# Computed substitutions in a helical minibinder against a DUF1353 domain-containing protein

## The target site and the starting interface

The target is a DUF1353 domain-containing protein from Rhodospirillales, and the binder is an 82-residue helical minibinder. The structures and the binding effects described here are all computed, not measured, and whether any of these designs really binds is unknown.

Target sequence: MFLPSSAFRNVAFETPLRIERAIEAVRRDGARVEAILLAPYRVSFDWRNSRWSLTVPAGFKAAPSVPPALHGIVPFWGALFEASICHDYAYWTRCFDTDDSKGGRSHADALLASLMRSGGADFADTAEVYTAVNAFGGSHYFVNAYQPKNGLKLESGK

Starting binder sequence: NKDDKKDEKELKKLFKKGLDFFIEVTEEASKQNSPEETKEIAVNAFLVIMARLVKKFGEKHPKLVGKPYLTLLEALLKVLKN

Predicted starting complex, target first:
């Protein structure tokens, strides 16, 4: 599938992203930390006929990475970086795993694409990033620490 | 002319990056995903790369896009045969 059309709609960026740049920090899963959140970062969206929010907590050590093949093609700083904070958190917590037995990673990748588009990334940049995380993300998702309590919350609807 | 040669150089640079992306993505996909998922990822990579080339060069330089298309299609077909 080229992009998961309409999986996450009506994105609202509820808070600014407030971060401190990390210097040579490594997370316990071996990932190189790029940023530490100074305040909660909250986004909201429509998903499966309900309104949801995802809150990445203050103190989260974010380690988004861009595959080498995307260097020089897709700008990292901006919409990709901001969306990747939520993506990294969704991978770290497996917050979407409560939906079905194999859907959690797929939902996190789709959210990344929706957040990028809503944040101003064009279709081609978004599609390339989505393709890359589909290809590379499995080793990060299946070995990251699981946290059953997470920032994904139903706000309204069924 | 000078503008055409500049555009051809830029096209070759963008295509090289696109081909590198295709190879890296399909190789990694085959390590982490089913054969069917790998084929879906490869098709998606092919479409994104070609869409970017056609958008940028297709109207002014349609003949320059043909060789990149055939090269990338051959690479895709090798993936689809697995």

The site poses a mixed chemical problem. Target residues Ala69, Leu70, Ala127, Ala135 and Phe136 offer a mostly apolar helical surface, with Ile73 and Phe2 in neighboring loops. Acidic residues Asp122, Asp125 and Glu128 lie along one side, and Arg105 adds a positive charge. Some backbone groups are also open to hydrogen bonding. A binder must cover the apolar surface without stranding polar groups against it.

In the starting model, binder helix 1 lays Phe21 over target Ala69, Leu70, Glu128 and Thr131, while Gln32 hydrogen-bonds to the backbone of Phe136, Gly138 and Ser139. Helix 2 contributes Ile41 against Asn134 and Ala135, and Arg52 forms salt bridges with Asp125 and Glu128.

## Helix 1 beside target Ala69

The first variant carries Glu24→Gln. In the starting design, Glu24 hydrogen-bonds to the backbone of target Ala69 and rests against Ala69 and Phe136. Variant Glu24→Gln is annotated, by prediction, as affinity-enhancing, and it becomes the working design. Gln24 keeps its contact with Ala69 but loses the hydrogen bond, while binder Asn33 gains one to target Arg105. A neutral side chain probably sits more easily than a charged one on this apolar surface.

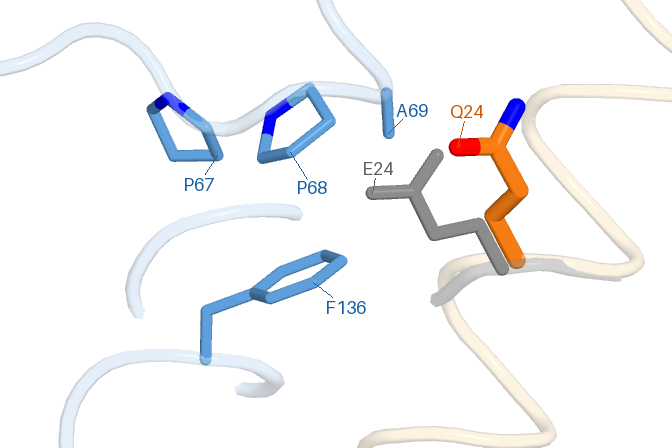
Close-up of Glu24→Gln with target residues Pro67, Pro68, Ala69 and Phe136; the old side chain is gray, the new one orange and the target blue. Here and below, any dashes link polar atoms that lie close in one sampled model; the text counts only contacts that most of the models share.

The next substitution, Gln24→Met, replaces the amide that now touches Ala69 with an apolar chain. Introduced into this binder, it is predicted to be a neutral change for binding, so Gln24 stays. Met24 reaches both Pro68 and Ala69, but binder Val25 loses its contact with Ala135. The wider apolar contact may be offset by that loss.

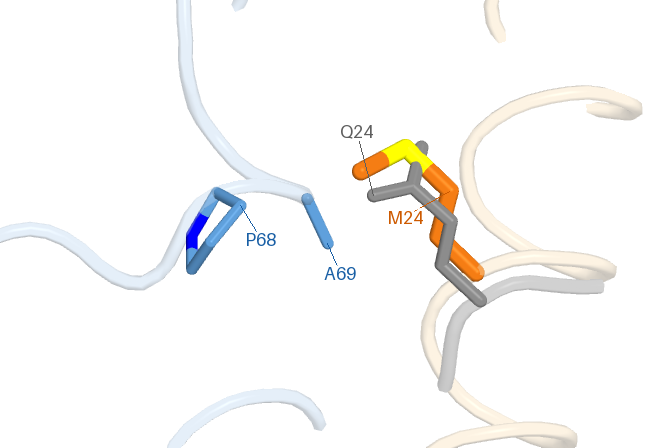
Close-up of Gln24→Met with target residues Pro68 and Ala69.

## Both helices: positions 25, 28, 47 and 48

This variant combines Val25→Phe, Glu28→Lys, Leu47→Val and Val48→Leu. In the working design, Val25 touches target Ala135, Glu28 lies against Phe136, Leu47 meets Phe2, and Val48 covers Ala127 and Glu128. Against the target, the combined form is predicted to perform far worse than the running best, and none of the four is kept. The model places the variant without confidence, so its new contacts cannot be read. Added bulk at positions 25 and 48 may fit poorly, but the four effects cannot be separated.

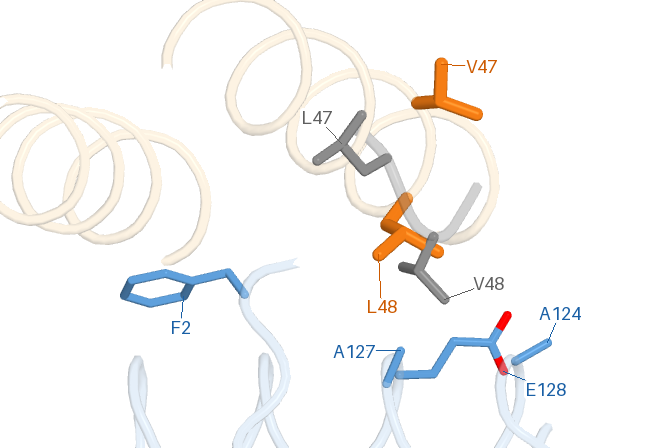
Close-up of Val48→Leu and Leu47→Val with target residues Phe2, Ala124, Ala127 and Glu128.

## The interhelical loop and helix 2

Four substitutions come together here: Asn33→Asp, Asn44→Tyr, Ala45→Tyr and Leu47→Ala. Asn33 hydrogen-bonds to target Arg105. Asn44 hydrogen-bonds to the backbone of Phe2 and also touches Thr131, which Ala45 only grazes. Leu47 rests on Phe2. The variant is annotated as strongly affinity-lowering in the predictions, and the working design is unchanged. Its binding pose is again unreliable. Two large tyrosines replacing smaller residues may crowd the helix, though no single substitution can be blamed.

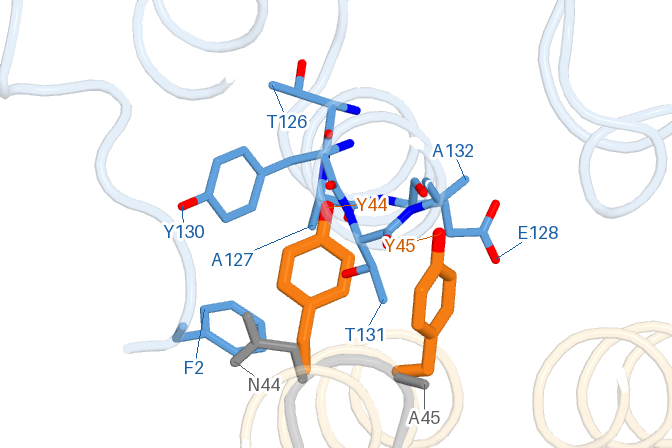
Close-up of Asn44→Tyr and Ala45→Tyr, laid onto the earlier design's pose, with target residues Phe2, Thr126, Ala127, Glu128, Tyr130, Thr131 and Ala132.

## Helix 2 over target Ala127 and Glu128

Val48→Ser is now tested alone, at the residue that covers target Ala127 and Glu128. Introduced into this binder, it is expected to be a neutral change for binding, and Val48 is retained. Ser48 keeps both contacts. Elsewhere, binder Ala51 gains contact with Phe123 and Lys55 gains a salt bridge with Asp122, while the hydrogen bond from Asn33 to Arg105 disappears. A small side chain, polar or apolar, appears to be tolerated here.

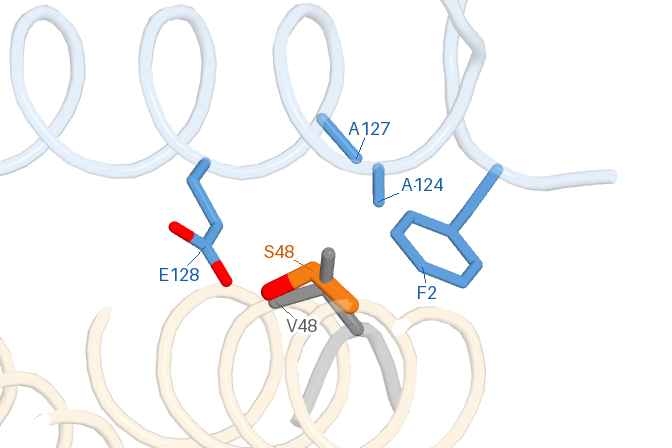
Close-up of Val48→Ser with target residues Phe2, Ala124, Ala127 and Glu128.

## The end of helix 1

Gln32→Asn shortens a side chain that hydrogen-bonds to the backbone of target Phe136, Gly138 and Ser139 and lies against Phe136. Against the target, the Asn32 form is modelled as performing on a par with the running best, so Gln32 remains. Asn32 makes only a marginal contact with Ala135, and the three hydrogen bonds are gone. Binder Gln24 gains a hydrogen bond to the backbone of Ala69, which may partly compensate.

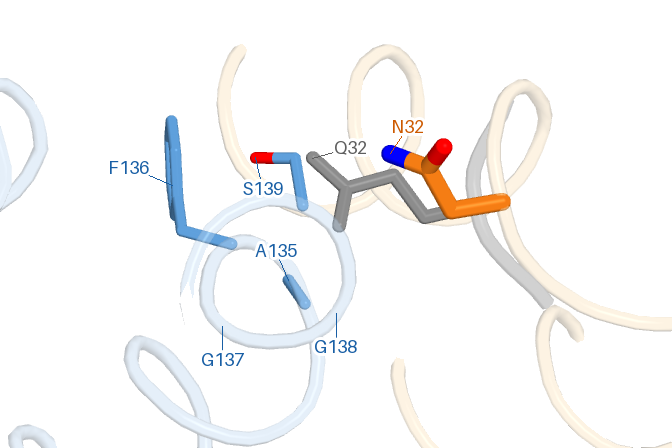
Close-up of Gln32→Asn with target residues Ala135, Phe136, Gly137, Gly138 and Ser139.

## Apolar and charged contacts across both helices

The next variant joins Phe21→Ile, Gln32→Ser, Asn33→Asp and Arg52→Leu. Phe21 covers target Ala69, Leu70, Glu128 and Thr131; Gln32 holds the backbone hydrogen bonds just described; and Asn33 bonds to Arg105. Arg52 hydrogen-bonds to the backbone of Ala124 and forms salt bridges with Asp125 and Glu128. This variant is annotated, by prediction, as strongly affinity-lowering, and the working design stands. No dependable pose emerges. Losing an aromatic ring and a positive charge together plausibly hurts, but the shares are unknown.

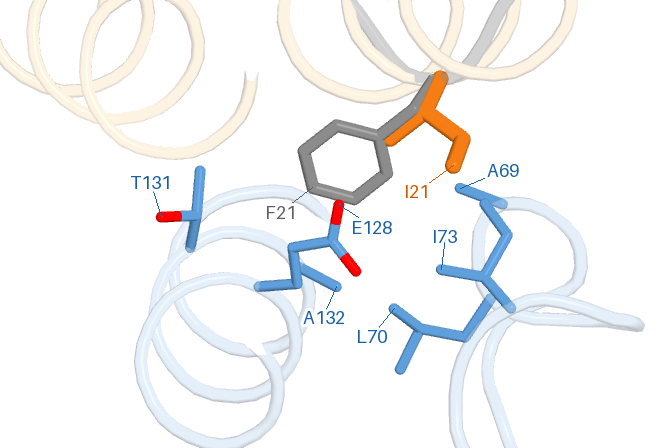
Close-up of Phe21→Ile, laid onto the earlier design's pose, with target residues Ala69, Leu70, Ile73, Glu128, Thr131 and Ala132.

## Helix 1 near target Gly72 and Ile73

Lys17→Arg exchanges one positively charged residue for another. Lys17 hydrogen-bonds to the backbone of target Gly72 and touches Ile73. Introduced into this binder, the substitution is a predicted improvement for binding, and Arg17 enters the working design. Yet Arg17 shows no steady contact with the target in this model, so the contacts do not explain the gain.

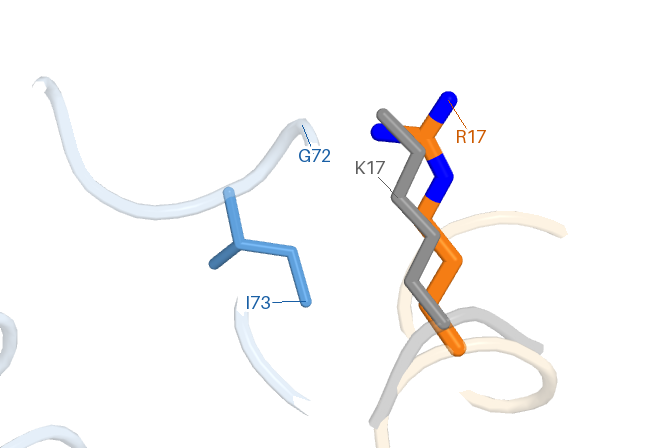
Close-up of Lys17→Arg with target residues Gly72 and Ile73.

## Helix 2 against target Asn134 and Ala135

Ile41→Tyr places a phenol ring where Ile41 lies against target Asn134 and Ala135. Against the target, the Tyr41 form is predicted to perform far worse than the running best, and Ile41 is kept. The variant has no trustworthy pose, so Tyr41's contacts are unknown. The ring is probably too large for the space that Ile41 fills.

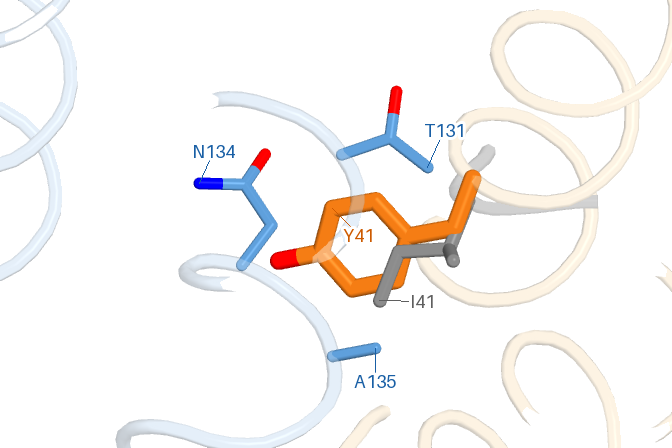
Close-up of Ile41→Tyr with target residues Thr131, Asn134 and Ala135.

Ile41→Phe tests a similar ring without the hydroxyl, again replacing the contacts with Asn134 and Ala135. This variant is annotated as strongly affinity-lowering in the predictions, and Ile41 stays. The pose is once more uncertain. Since the ring fares badly with or without its hydroxyl, size is a likelier cause than polarity.

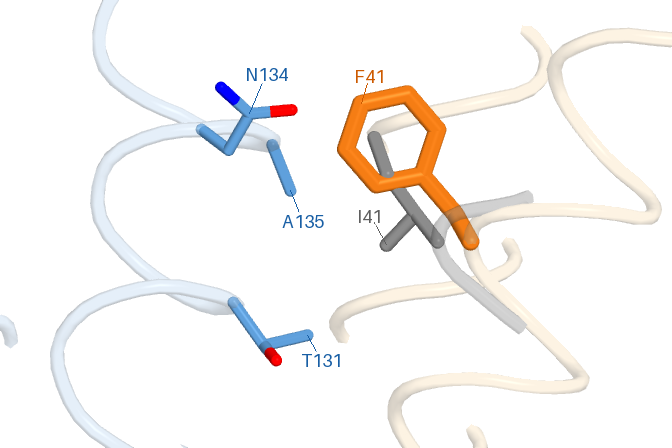
Close-up of Ile41→Phe with target residues Thr131, Asn134 and Ala135.

## Residues at and behind the helix 2 face

Val43→Ile enlarges a side chain that has no steady contact with the target. Introduced into this binder, it is predicted to be a neutral change for binding, and Val43 remains. Ile43 makes no steady contact either, which fits the small effect.

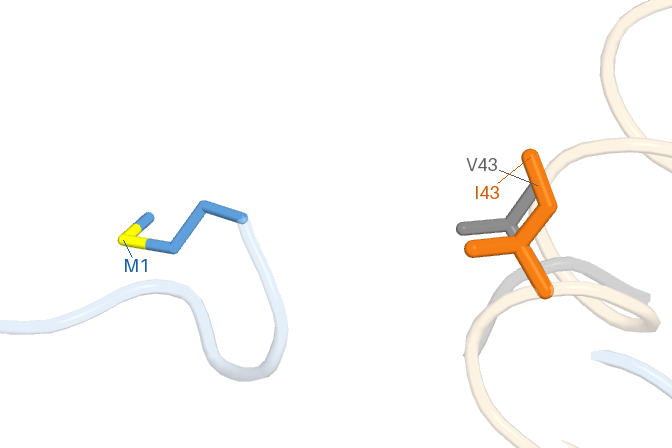
Close-up of Val43→Ile with target residue Met1.

The next variant combines Ile23→Asp, Gln24→Met, Val48→Ser and Leu77→Ile. Gln24 touches target Ala69, and Val48 covers Ala124, Ala127 and Glu128; Ile23 and Leu77 have no steady target contact. Against the target, the combined form is predicted to perform better than the running best, and all four substitutions are carried forward. Met24 now reaches Phe136 as well as Ala69, Ser48 keeps Ala127 and Glu128, and Ala51 gains Phe123. Met24 and Ser48 were each neutral alone in the earlier Lys17 background, so the source of the gain remains unresolved.

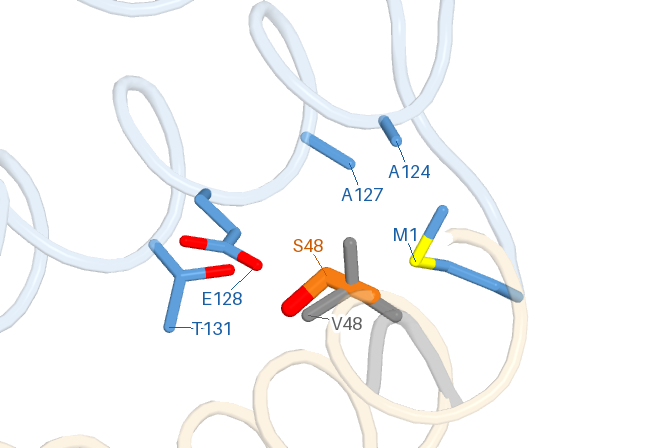
Close-up of Val48→Ser with target residues Met1, Ala124, Ala127, Glu128 and Thr131.

## Polar and acidic side chains around target Ala135

Glu28→Asp, Asn33→Glu, Ile41→Glu and Ala45→Ser are introduced together. Glu28 lies against target Phe136, Asn33 makes marginal contacts with Arg105, Asn134 and Ala135, Ile41 covers Asn134 and Ala135, and Ala45 grazes Thr131. The variant is annotated, by prediction, as strongly affinity-lowering, and none of the four is adopted. Its pose cannot be relied on. A charge in place of apolar Ile41 is a plausible contributor, but the group does not isolate it.

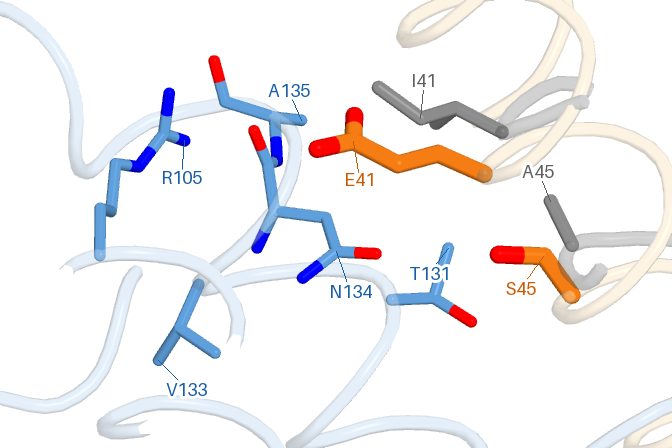
Close-up of Ile41→Glu and Ala45→Ser, laid onto the earlier design's pose, with target residues Arg105, Thr131, Val133, Asn134 and Ala135.

## The acidic edge of the site

Arg52→Ile removes a side chain that touches target Ile73 and Ala124 and forms salt bridges with Asp125 and Glu128. Introduced into this binder, it is predicted to be a severe setback for binding, and Arg52 is kept. The binder shifts on the target. Ile52 meets Phe123, Ala124 and Ala127, and Arg17 forms a salt bridge with Asp125, but Phe21 loses Ala69, Met24 loses Phe136 and Val25 loses Ala135. The likely reason is the loss of positive charge beside two acids.

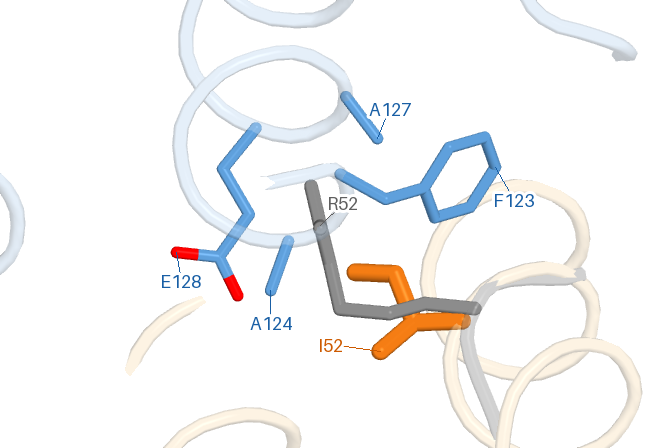
Close-up of Arg52→Ile, with the old binder laid onto the new pose, and target residues Phe123, Ala124, Ala127 and Glu128.

## Helix 2 near the target's first residues

Leu47→Asn alters a residue with no steady target contact in the current model. Against the target, the Asn47 form is predicted to perform worse than the running best, and Leu47 stays. Asn47 does touch Met1, but a polar amide is probably a poor partner for that apolar side chain.

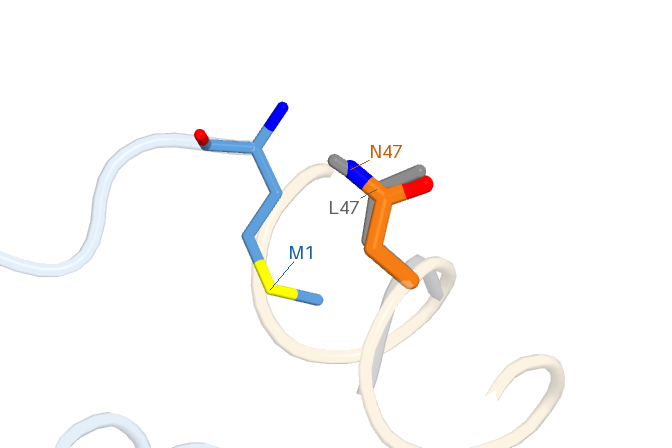
Close-up of Leu47→Asn with target residue Met1.

Ile49→Val trims a side chain that makes only a marginal contact with target Glu128. The variant is annotated as affinity-preserving in the predictions, and Ile49 is retained. Val49 makes the same slight contact. Ser48 gains a hydrogen bond to the backbone of Ala127, while Met24 loses Phe136; these changes may offset each other.

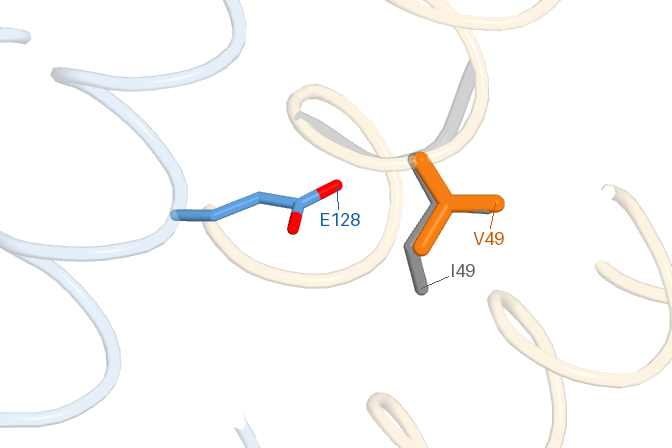
Close-up of Ile49→Val with target residue Glu128.

Leu47→Val returns to position 47, where Leu47 has no steady target contact, with a smaller apolar residue. Introduced into this binder, it is predicted to be a neutral change for binding, so Leu47 remains. Val47 touches Met1 and Phe123, and Val25 gains Thr131. Against this, Ala29 loses Ala135 and Gln32 loses its hydrogen bond to the backbone of Phe136, so gains and losses may balance.

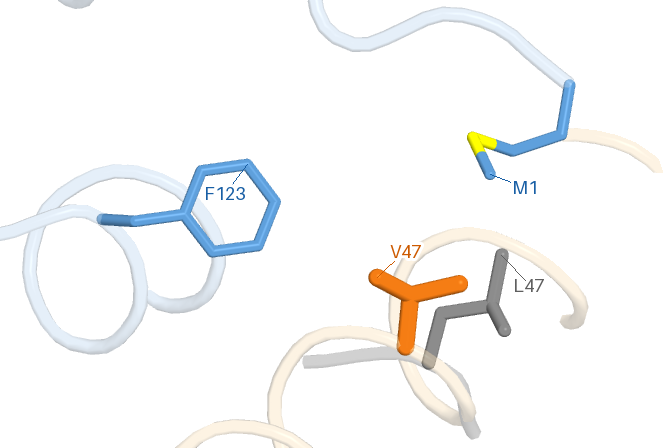
Close-up of Leu47→Val with target residues Met1 and Phe123.

## The final design

The best design overall is the one carrying Arg17, Asp23, Met24, Ser48 and Ile77. It is predicted to bind far better than the starting design, and its modelled interface is confident.

Final binder sequence: NKDDKKDEKELKKLFKRGLDFFDMVTEEASKQNSPEETKEIAVNAFLSIMARLVKKFGEKHPKLVGKPYLTLLEALIKVLKN

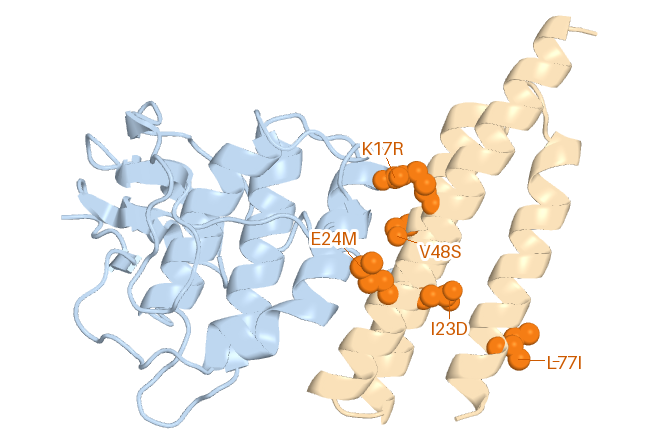
The whole final complex, with the target pale blue, the binder pale orange, and the side chains that differ from the start shown as orange spheres.

## What this target wants from a binder

The predictions favor an apolar core with positive charge at its acidic edge. Position 41 needs a compact apolar side chain against target Asn134 and Ala135: Ile serves, Tyr and Phe are each strongly disfavored, and Glu appears only in a failing group. Position 52 needs Arg, facing Asp125 and Glu128; replacing it with Ile is costly even though new apolar contacts form.

Position 24, over Ala69, favors an uncharged side chain: Gln improves on Glu, and Met matches Gln when tested alone. Position 48 accepts either Val or Ser over Ala127 and Glu128. Position 47 favors an apolar residue, with Leu and Val equivalent and Asn worse. At position 17, Arg is preferred to Lys, for reasons the contacts do not show.

Other positions are less certain. Phe21 makes broad contacts, but its replacement was tested only within a group. Gln32 forms several hydrogen bonds in the final model, yet Asn there was neutral, so those bonds may not be essential. The benefit of Asp23 and Ile77 is likewise untested in isolation. The predictions advise against aromatic bulk at position 41, loss of the positive charge at position 52, and a polar amide at position 47.